The starting design is a 74-residue minibinder whose two helices and connecting loop lie across the strands and loops of a Loktanella protein, the membrane-bound lysozyme inhibitor of c-type lysozyme. All structures and binding outcomes here are computed, not measured.

Target sequence: MMRAVILTGALACHATLAAAEGAVQVLSCTATTSCDERGSCTPATDAVTFTLTPVQVDADGAGQFTIAYGDVTAQMGSLSRTGPFVWAEGEADTQSLLVSGPDSLVWVRQDRGTPNATTLFLTCKDPA

Starting binder: NSFLKRLEEVLEQLQKQLSRIYRMLKSLEDDDDDDEFFDENGFTRKELERLYAAYSQLIAAIQAIIARIEQANQ

Folding the sequences together gives this model.
């Protein structure tokens, strides 16, 4: 009984959850190292800003989020407010963003159907 | 190799979350009502199955990267 009602009614209501859990998280990151799937790593200085918006999230931080960066927006589920975050961008790739330290994230970008992948080591400001 | 060590730590995190997704899927096997979802976070069985597949693919990709780095370091 209780399981069904919250998805439909409360999501539409302001219980909104977004208001209570409505802290949009903005991560301003700089890549410090970029590595390919062969383990070849080079220095990097690329900047990227991730915006994580909770849509429906329980007390443990598990639930539904949107992630946005550059001109990309994707929907995803996560089991925690701090990730791991895993999402797809169309049929061609799988992306993941993982916390590796207090100001450090790892961003893995992989092609579907090929062994190609890029791993970016990020330093980020103001993680929530 | 510090890169390799960080990838191994990421792999461990992903494996723990895959186990958690699996347990959530098992909790949905009791199909007493047709609404197959968790009330508090909105996960449905289909979403958890997709997430399980995505984590599995990511784990395999990271394992392949680790294997290539180890081969290059021989």
């Amino acid at each position: 009984m209780m399981r069904a009602v919250i998805l439909t009614g409360a999501l539409a209501c302001h219980a909104t959850l977004a208001a209570a859990e409505g802290a949009v998280q903005v991560l301003s990151c700089t890549a410090t190292t970029s590595c390919d799937e062969r383990g070849s790593c080079t220095p990097a200085t690329d900047a990227v800003t991730f915006t994580l918006t909770p849509v429906q999230v329980d007390a443990d931080g598990a639930g539904q989020f949107t992630i946005a960066y550059g001109d990309v927006t994707a929907q995803m589920g996560s089991l925690s407010r701090t990730g791991p975050f895993v999402w797809a961008e169309g049929e061609a790739d799988t992306q993941s963003l993982l916390v590796s330290g207090p100001d450090s994230l790892v961003w893995v970008r992989q092609d579907r159907g090929t062994p190609n992948a890029t791993t970016l080591f990020l330093t980020c400001k103001d993680p929530a | 190799n510090s890169f390799l060590k960080r990838l191994e730590e990421v792999l461990e995190q992903l494996q723990k979350q895959l186990s958690r997704i699996y347990r959530m899927l098992k909790s949905l096997e009791d199909d007493d009502d047709d609404d197959e979802f968790f009330d508090e976070n909105g996960f449905t069985r289909k979403e958890l199955e997709r997430l399980y597949a995505a984590y599995s693919q990511l784990i395999a990709a990271i394992q392949a990267i680790i294997a290539r780095i180890e081969q290059a370091n021989q």

The binder's first helix runs from target Phe121 past Leu98 to Leu79. Its loop meets target Asp58 and Gly63, and its second helix crosses target Val86 and Val108 toward Gly39. Each step makes substitutions in the binder and is compared with the best design so far.

Is predicted binding better after I21A/L51M/A61I/R68K? Binder Ile21 rests on target Leu79 and Arg68 on Arg38, while Leu51 and Ala61 hardly reach the target. Yes, far better, and all four substitutions carry forward. Met51 covers target Gly77, Ser78 and Leu79, and Ile61 reaches Gln110 and Ala117. Lys68 shifts to target Gly39, and Ala21 nearly lets go. Filling two gaps with nonpolar side chains probably helps, though neither change is isolated.

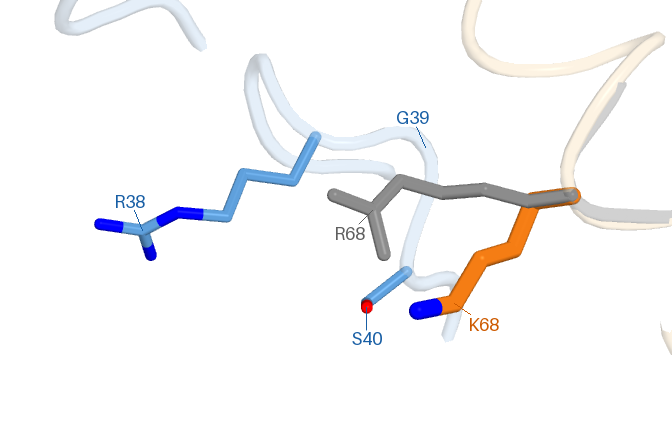
R68K near target Arg38, Gly39 and Ser40, with the old binder overlaid on the new pose (old side chain gray, new orange, target blue). These views use one predicted model apiece and draw its polar contacts as dashes; only those that persist from model to model count as bonds in the text.

Is the R6S/L48D/L58V variant predicted to bind less well? Binder Arg6 hydrogen-bonds to target Ser100, Leu48 grazes Leu79, and Leu58 sits against Pro84, Ser96 and Val108. Yes, much weaker binding is predicted. No reliable pose emerges, so one can only suspect that the shorter side chains lose their reach, or that aspartate suits its greasy neighbor poorly.

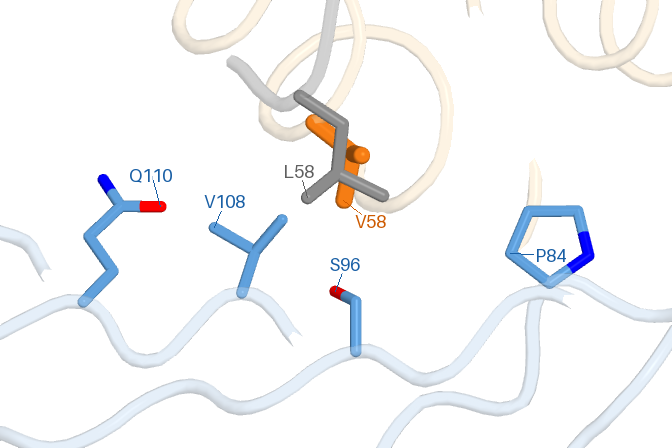
L58V with target Pro84, Ser96, Val108 and Gln110.

Does R20N/N41H/M51L/Y55Q improve, impair or maintain predicted binding? Binder Arg20, Met51 and Tyr55 all touch target Leu79, Tyr55 also hydrogen-bonds to the Pro84 backbone, and Asn41 bonds to Asp58. It likely impairs it. Asn20 and His41 make little contact, Leu51 leaves target Gly77 and Ser78, and Gln55 keeps only its packing against Pro84. Thinner coverage and lost hydrogen bonds could both contribute.

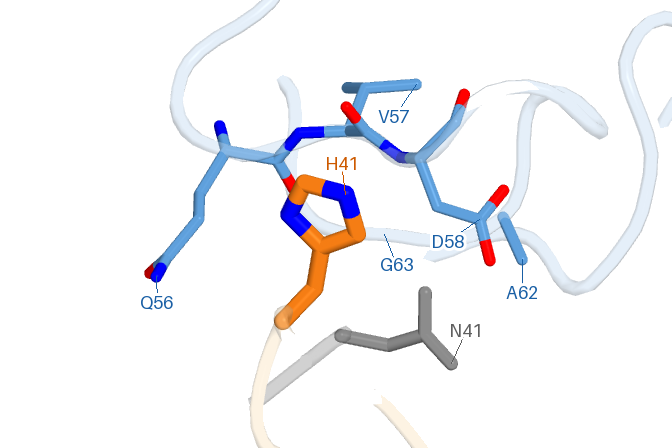
N41H with target Gln56, Asp58, Ala62 and Gly63.

Is modelled binding better after F43L/R50L/M51E/I61A? Binder Phe43 and Met51 share target Leu79, Ile61 lies on Gln110 and Ala117, and Arg50 sits near the like-charged Arg112. No, it is far worse, and the pose is uncertain. Any relief of repulsion is presumably outweighed by shrinking two nonpolar side chains and placing a charge beside target Leu79.

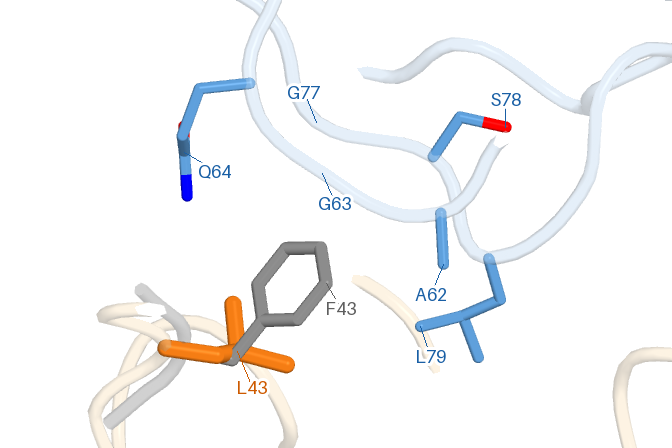
F43L overlaid on the earlier pose, near target Gly63, Gly77 and Leu79.

Would R6W/R20I/F43R be expected to bind less well? Binder Arg6 bonds to target Ser100, Arg20 bonds to the Leu79 backbone, and Phe43 covers Gly63 and Leu79. Yes, far less well is the prediction. Without a dependable pose the cause is unclear, though trading a buried aromatic ring for a charge is often costly.

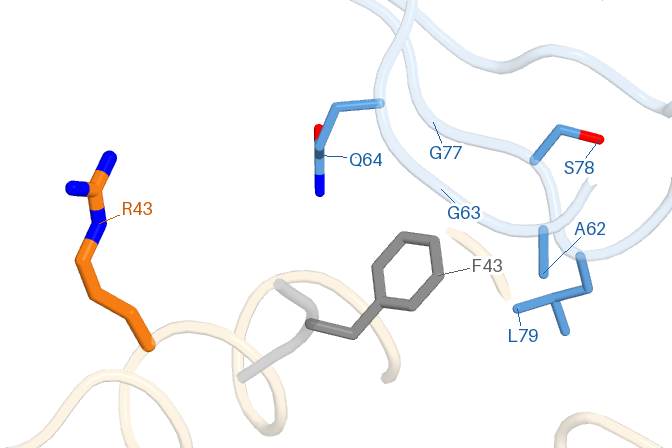
F43R overlaid on the earlier pose, near target Gly63, Gly77 and Leu79.

What is the likely effect of V10M/Q13H/R20M/A64S? Binder Val10 and Gln13 touch target Leu98, Gln13 bonds to Thr82 and Val99, Arg20 holds Leu79, and Ala64 skims Arg38. Predicted binding is maintained, and the substitutions are not kept. Met10 adds target Ser100 and Val106, His13 bonds to the Gly83 backbone, and Ser64 meets Arg38. Met20 packs against target Leu79 without a hydrogen bond, suggesting that this bond is dispensable.

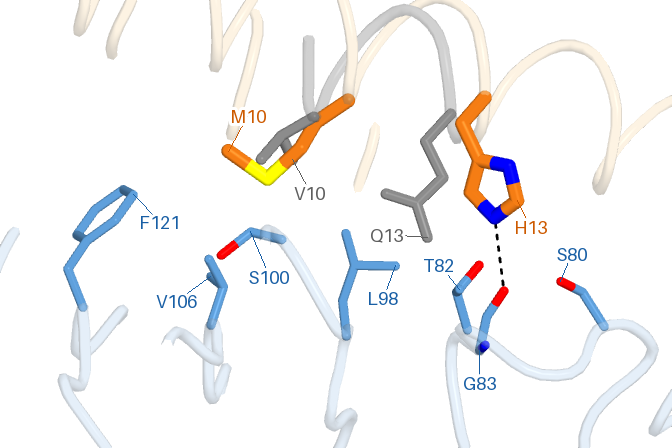
Q13H/V10M with target Thr82, Gly83, Leu98, Ser100 and Val106.

Is predicted binding better after E40H/Y55W/K68L? The backbone of binder Glu40 bonds to target Gln56, Tyr55 bonds to Pro84, and Lys68 touches Gly39. No, it is far worse. Trp55 and Leu68 keep their packing partners, but both hydrogen bonds vanish, and binder Leu58 leaves target Pro84 and Ser96. The bulkier ring may displace the helix, although the contacts do not fully explain so large a drop.

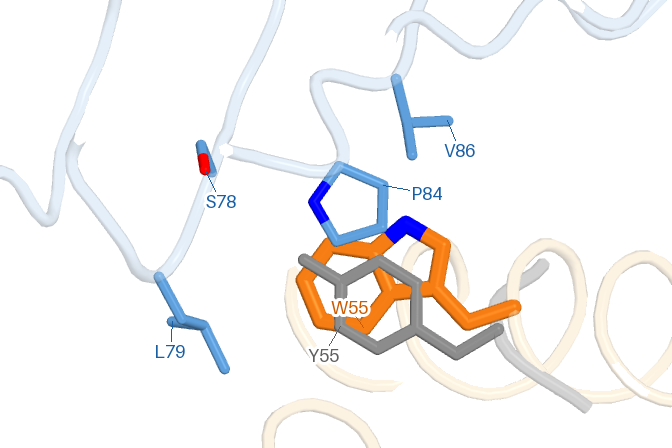
Y55W with target Ser78, Leu79, Pro84 and Val86.

Is the Q13M/Q17G/L58H variant predicted to bind less well? Binder Gln13 bonds to target Thr82 and Val99, Gln17 touches Pro84, and Leu58 lies on Pro84, Ser96 and Val108. No, better binding is predicted, and this becomes the best design so far. His58 hydrogen-bonds to target Ser96, Gln110 and the Thr94 backbone while retaining Val108. Met13 packs against target Thr82, Leu98 and Val99, and Gly17 makes almost no contact. A polar ring plausibly suits that largely polar patch, but the credit belongs to the set.

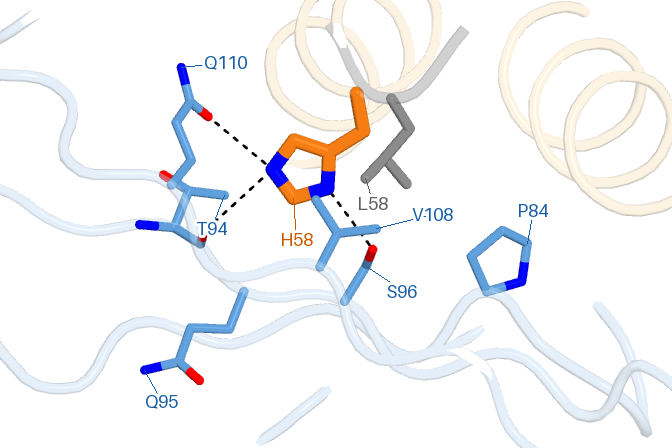
L58H with target Thr94, Gln95, Ser96, Val108 and Gln110.

Does M13F/R20L/F43Y improve, impair or maintain modelled binding? Binder Met13 touches target Thr82, Leu98 and Val99, Arg20 holds Leu79, and Phe43 spans Gly63 and Gly77 to Leu79. It likely impairs it. Phe13 leaves target Leu98 and Val99, and Leu20 keeps only packing. Tyr43 gains bonds to the target's Gly63 and Ser78 backbones, but binder Asp39 and Asn41 lose backbone bonds, so the added hydroxyl may simply rearrange the loop.

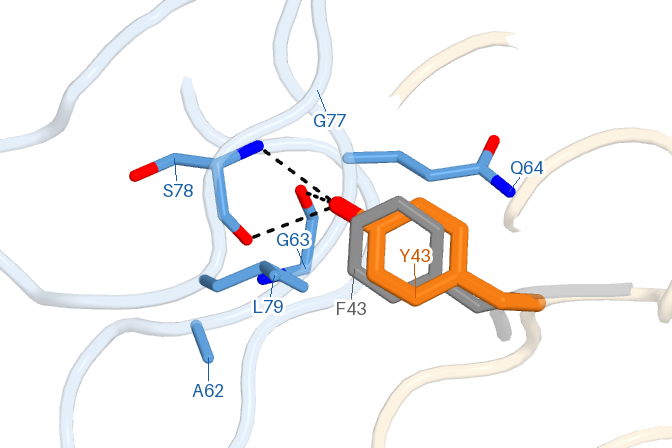
F43Y with target Gly63, Gln64, Ser78 and Leu79.

Is predicted binding better after R20K/T44K/Q57G? Binder Arg20 bonds to target Leu79 and Gln57 to Gln110, while Thr44 has no lasting partner. Not better; it is about unchanged, so nothing carries forward. Lys20 reproduces arginine's contacts, Lys44 stays free, and Gly57 gives up a bond that apparently matters little.

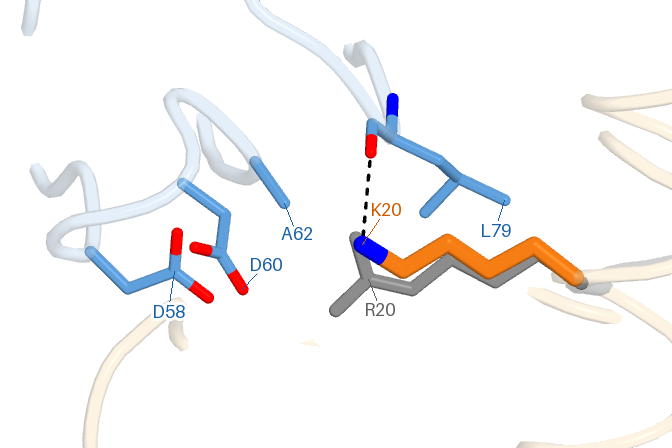
R20K with target Asp58, Asp60, Ala62 and Leu79.

Would R20T/D39N/E40Y/I61N be expected to bind less well? Binder Arg20 holds target Leu79, Asp39 makes a backbone bond to Gln56, Glu40 hovers nearby, and Ile61 covers Val108, Gln110 and Ala117. Yes, weaker binding is expected. Thr20 still touches target Leu79, but Asn39 and Tyr40 find no steady partner. Asn61 trades its packing for a bond to target Gln110, probably a poor exchange on a partly nonpolar patch.

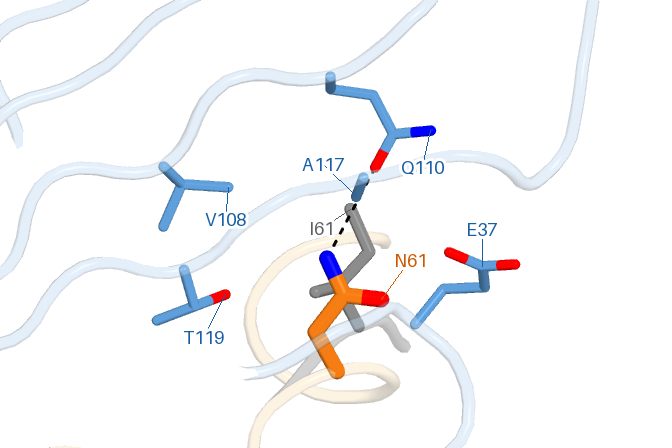
I61N with target Val108, Gln110 and Ala117.

What is the likely effect of R6K/F38E/I69V? Binder Arg6 lies on target Phe121 and bonds to Ser100 and the Leu105 and Leu122 backbones, while Phe38 and Ile69 lack steady contacts. Predicted binding holds level, and the earlier design stays. Glu38 and Val69 remain unengaged. Lys6 keeps only target Phe121, hinting that a long, flexible chain matters more here than the hydrogen bonds.

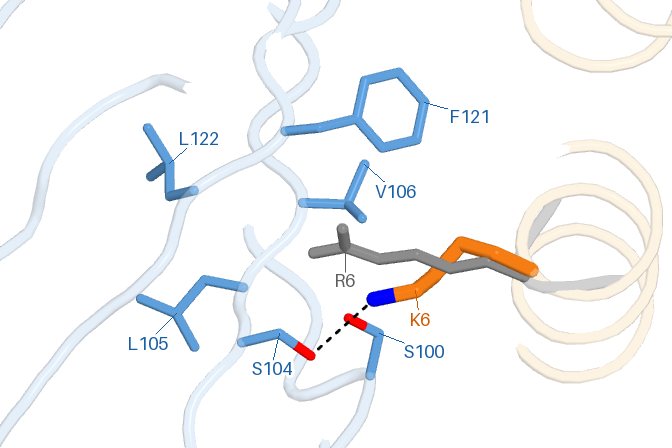
R6K with target Ser100, Leu105, Phe121 and Leu122.

Is modelled binding better after L7W/V10Y/I61F/K68Y? Binder Leu7 touches target Phe121, Val10 touches Leu98 and Val106, Ile61 covers Val108, and Lys68 bonds to Ser40. No, it is far worse. The variant cannot be placed with confidence, perhaps because the new aromatic rings overcrowd an already close fit.

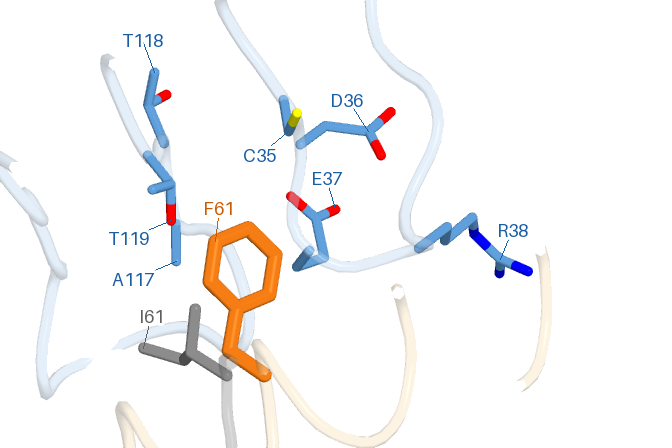
I61F with target Cys35, Glu37, Ala117 and Thr119.

Is the M13Q/L14I/M24A/E40H variant predicted to bind less well? Binder Met13 and Leu14 share target Leu98, Met24 touches Leu79, and Glu40 grazes Asp58. Yes, weaker binding is predicted. His40 gains a bond to target Asp58, but Gln13 retains only Leu98, Ile14 retains only Pro84, and Ala24 loses contact. Reduced nonpolar packing along the first helix is a plausible cause.

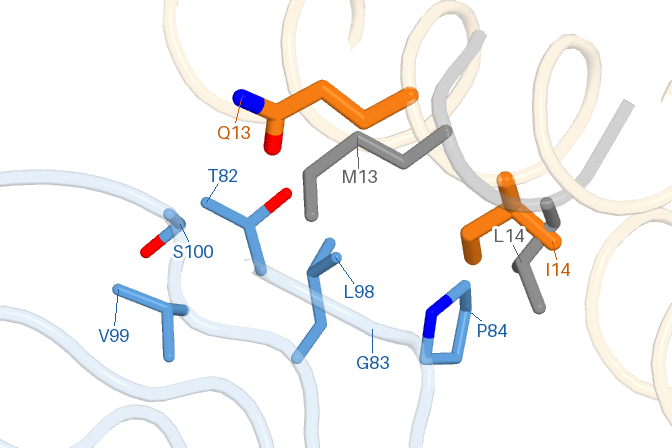
M13Q/L14I with target Thr82, Pro84, Leu98 and Val99.

Does E47M/A53T/Q57G improve, impair or maintain predicted binding? Binder Glu47 brushes target Gln64, Ala53 has no regular partner, and Gln57 bonds to Gln110. It likely maintains it, and the set is left behind. Met47 settles against target Gln64, Thr53 stays free, and losing the bond at position 57 again seems harmless.

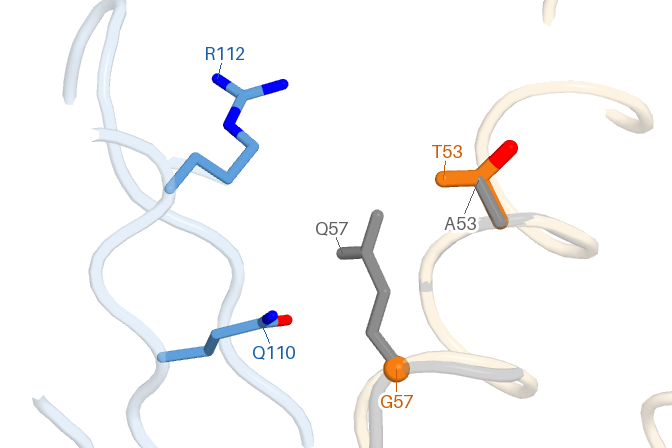
Q57G/A53T with target Gln110 and Arg112.

Is predicted binding better after R6K/Y55A/I65K? Binder Arg6 lies on target Phe121, Tyr55 on Pro84 and Val86, and Ile65 on Cys35, Gly39 and Thr119. No, it is far worse. Lys6 and Ala55 scarcely reach the target, and Lys65 moves to target Phe121. Since R6K was tolerated earlier, the missing ring or the new charge at position 65 is the likelier cause.

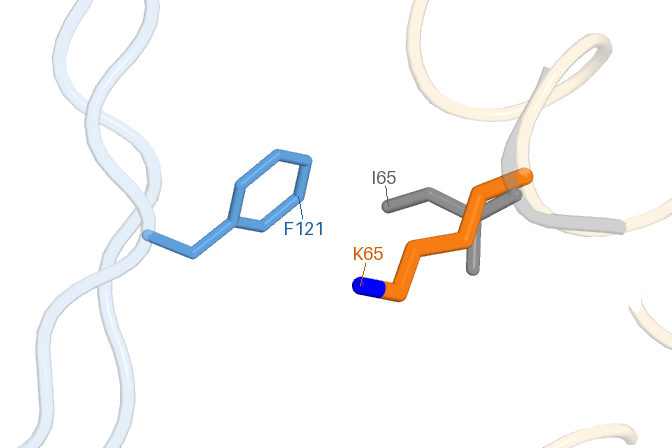
I65K near target Phe121, with the old binder overlaid on the new pose.

Would F3W/R6Y/R20N be expected to bind less well? Binder Phe3 touches target Cys41 and Phe121, Arg6 bonds around Ser100, and Arg20 holds Leu79. Yes, much weaker binding is expected. Trp3 loses target Cys41, Tyr6 keeps Ser100 and Phe121 but not the backbone bonds, and Asn20 barely reaches Leu79. Bulk at one end of the helix and lost reach at the other may unseat it.

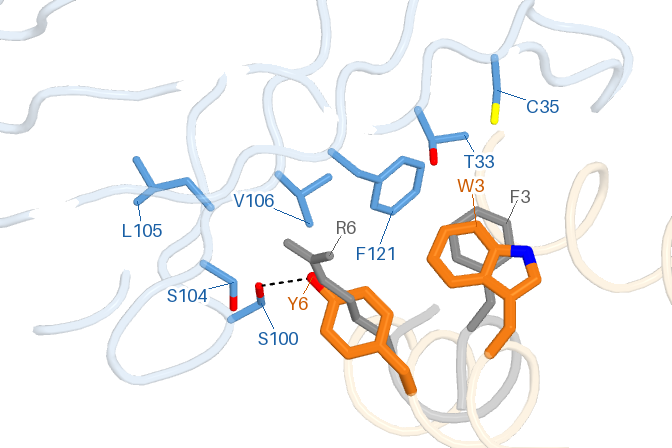
R6Y/F3W with target Cys35, Ser100, Leu105 and Phe121.

The best design overall combines I21A/L51M/A61I/R68K with Q13M/Q17G/L58H. It has a confidently modelled interface and is predicted to bind far better than the starting design.

Final binder: NSFLKRLEEVLEMLQKGLSRAYRMLKSLEDDDDDDEFFDENGFTRKELERMYAAYSQHIAIIQAIIAKIEQANQ

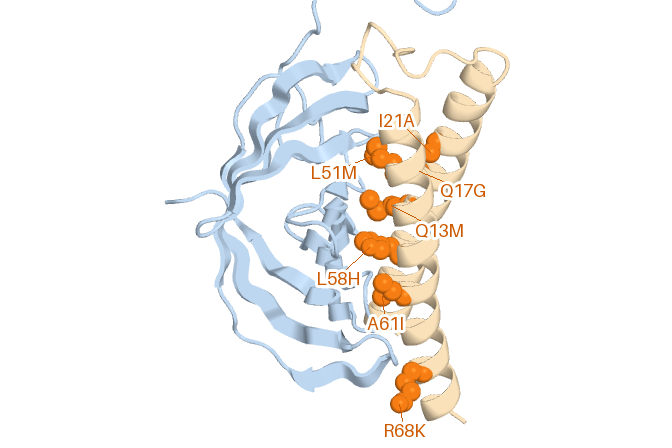
The final complex, with the target pale blue, the binder pale orange and side chains that differ from the start as orange spheres.

Because substitutions came in groups, the preference at each position is an inference. The predictions favor close nonpolar packing: binder Phe43 and Met51 around target Leu79, Tyr55 on Pro84 and Val86, Met13 and Leu14 on Leu98, Ile61 on Val108 and Ala117, and Ile65 by Cys35. They also favor histidine at binder position 58, bonding to target Thr94, Ser96 and Gln110, and long, flexible side chains at binder positions 6 and 20. Binder positions 38, 44, 47, 53, 57 and 69 appear tolerant. The predictions argue against shrinking or charging the central packing residues, giving up packing for a hydrogen bond at position 61, and crowding the interface with larger aromatic rings.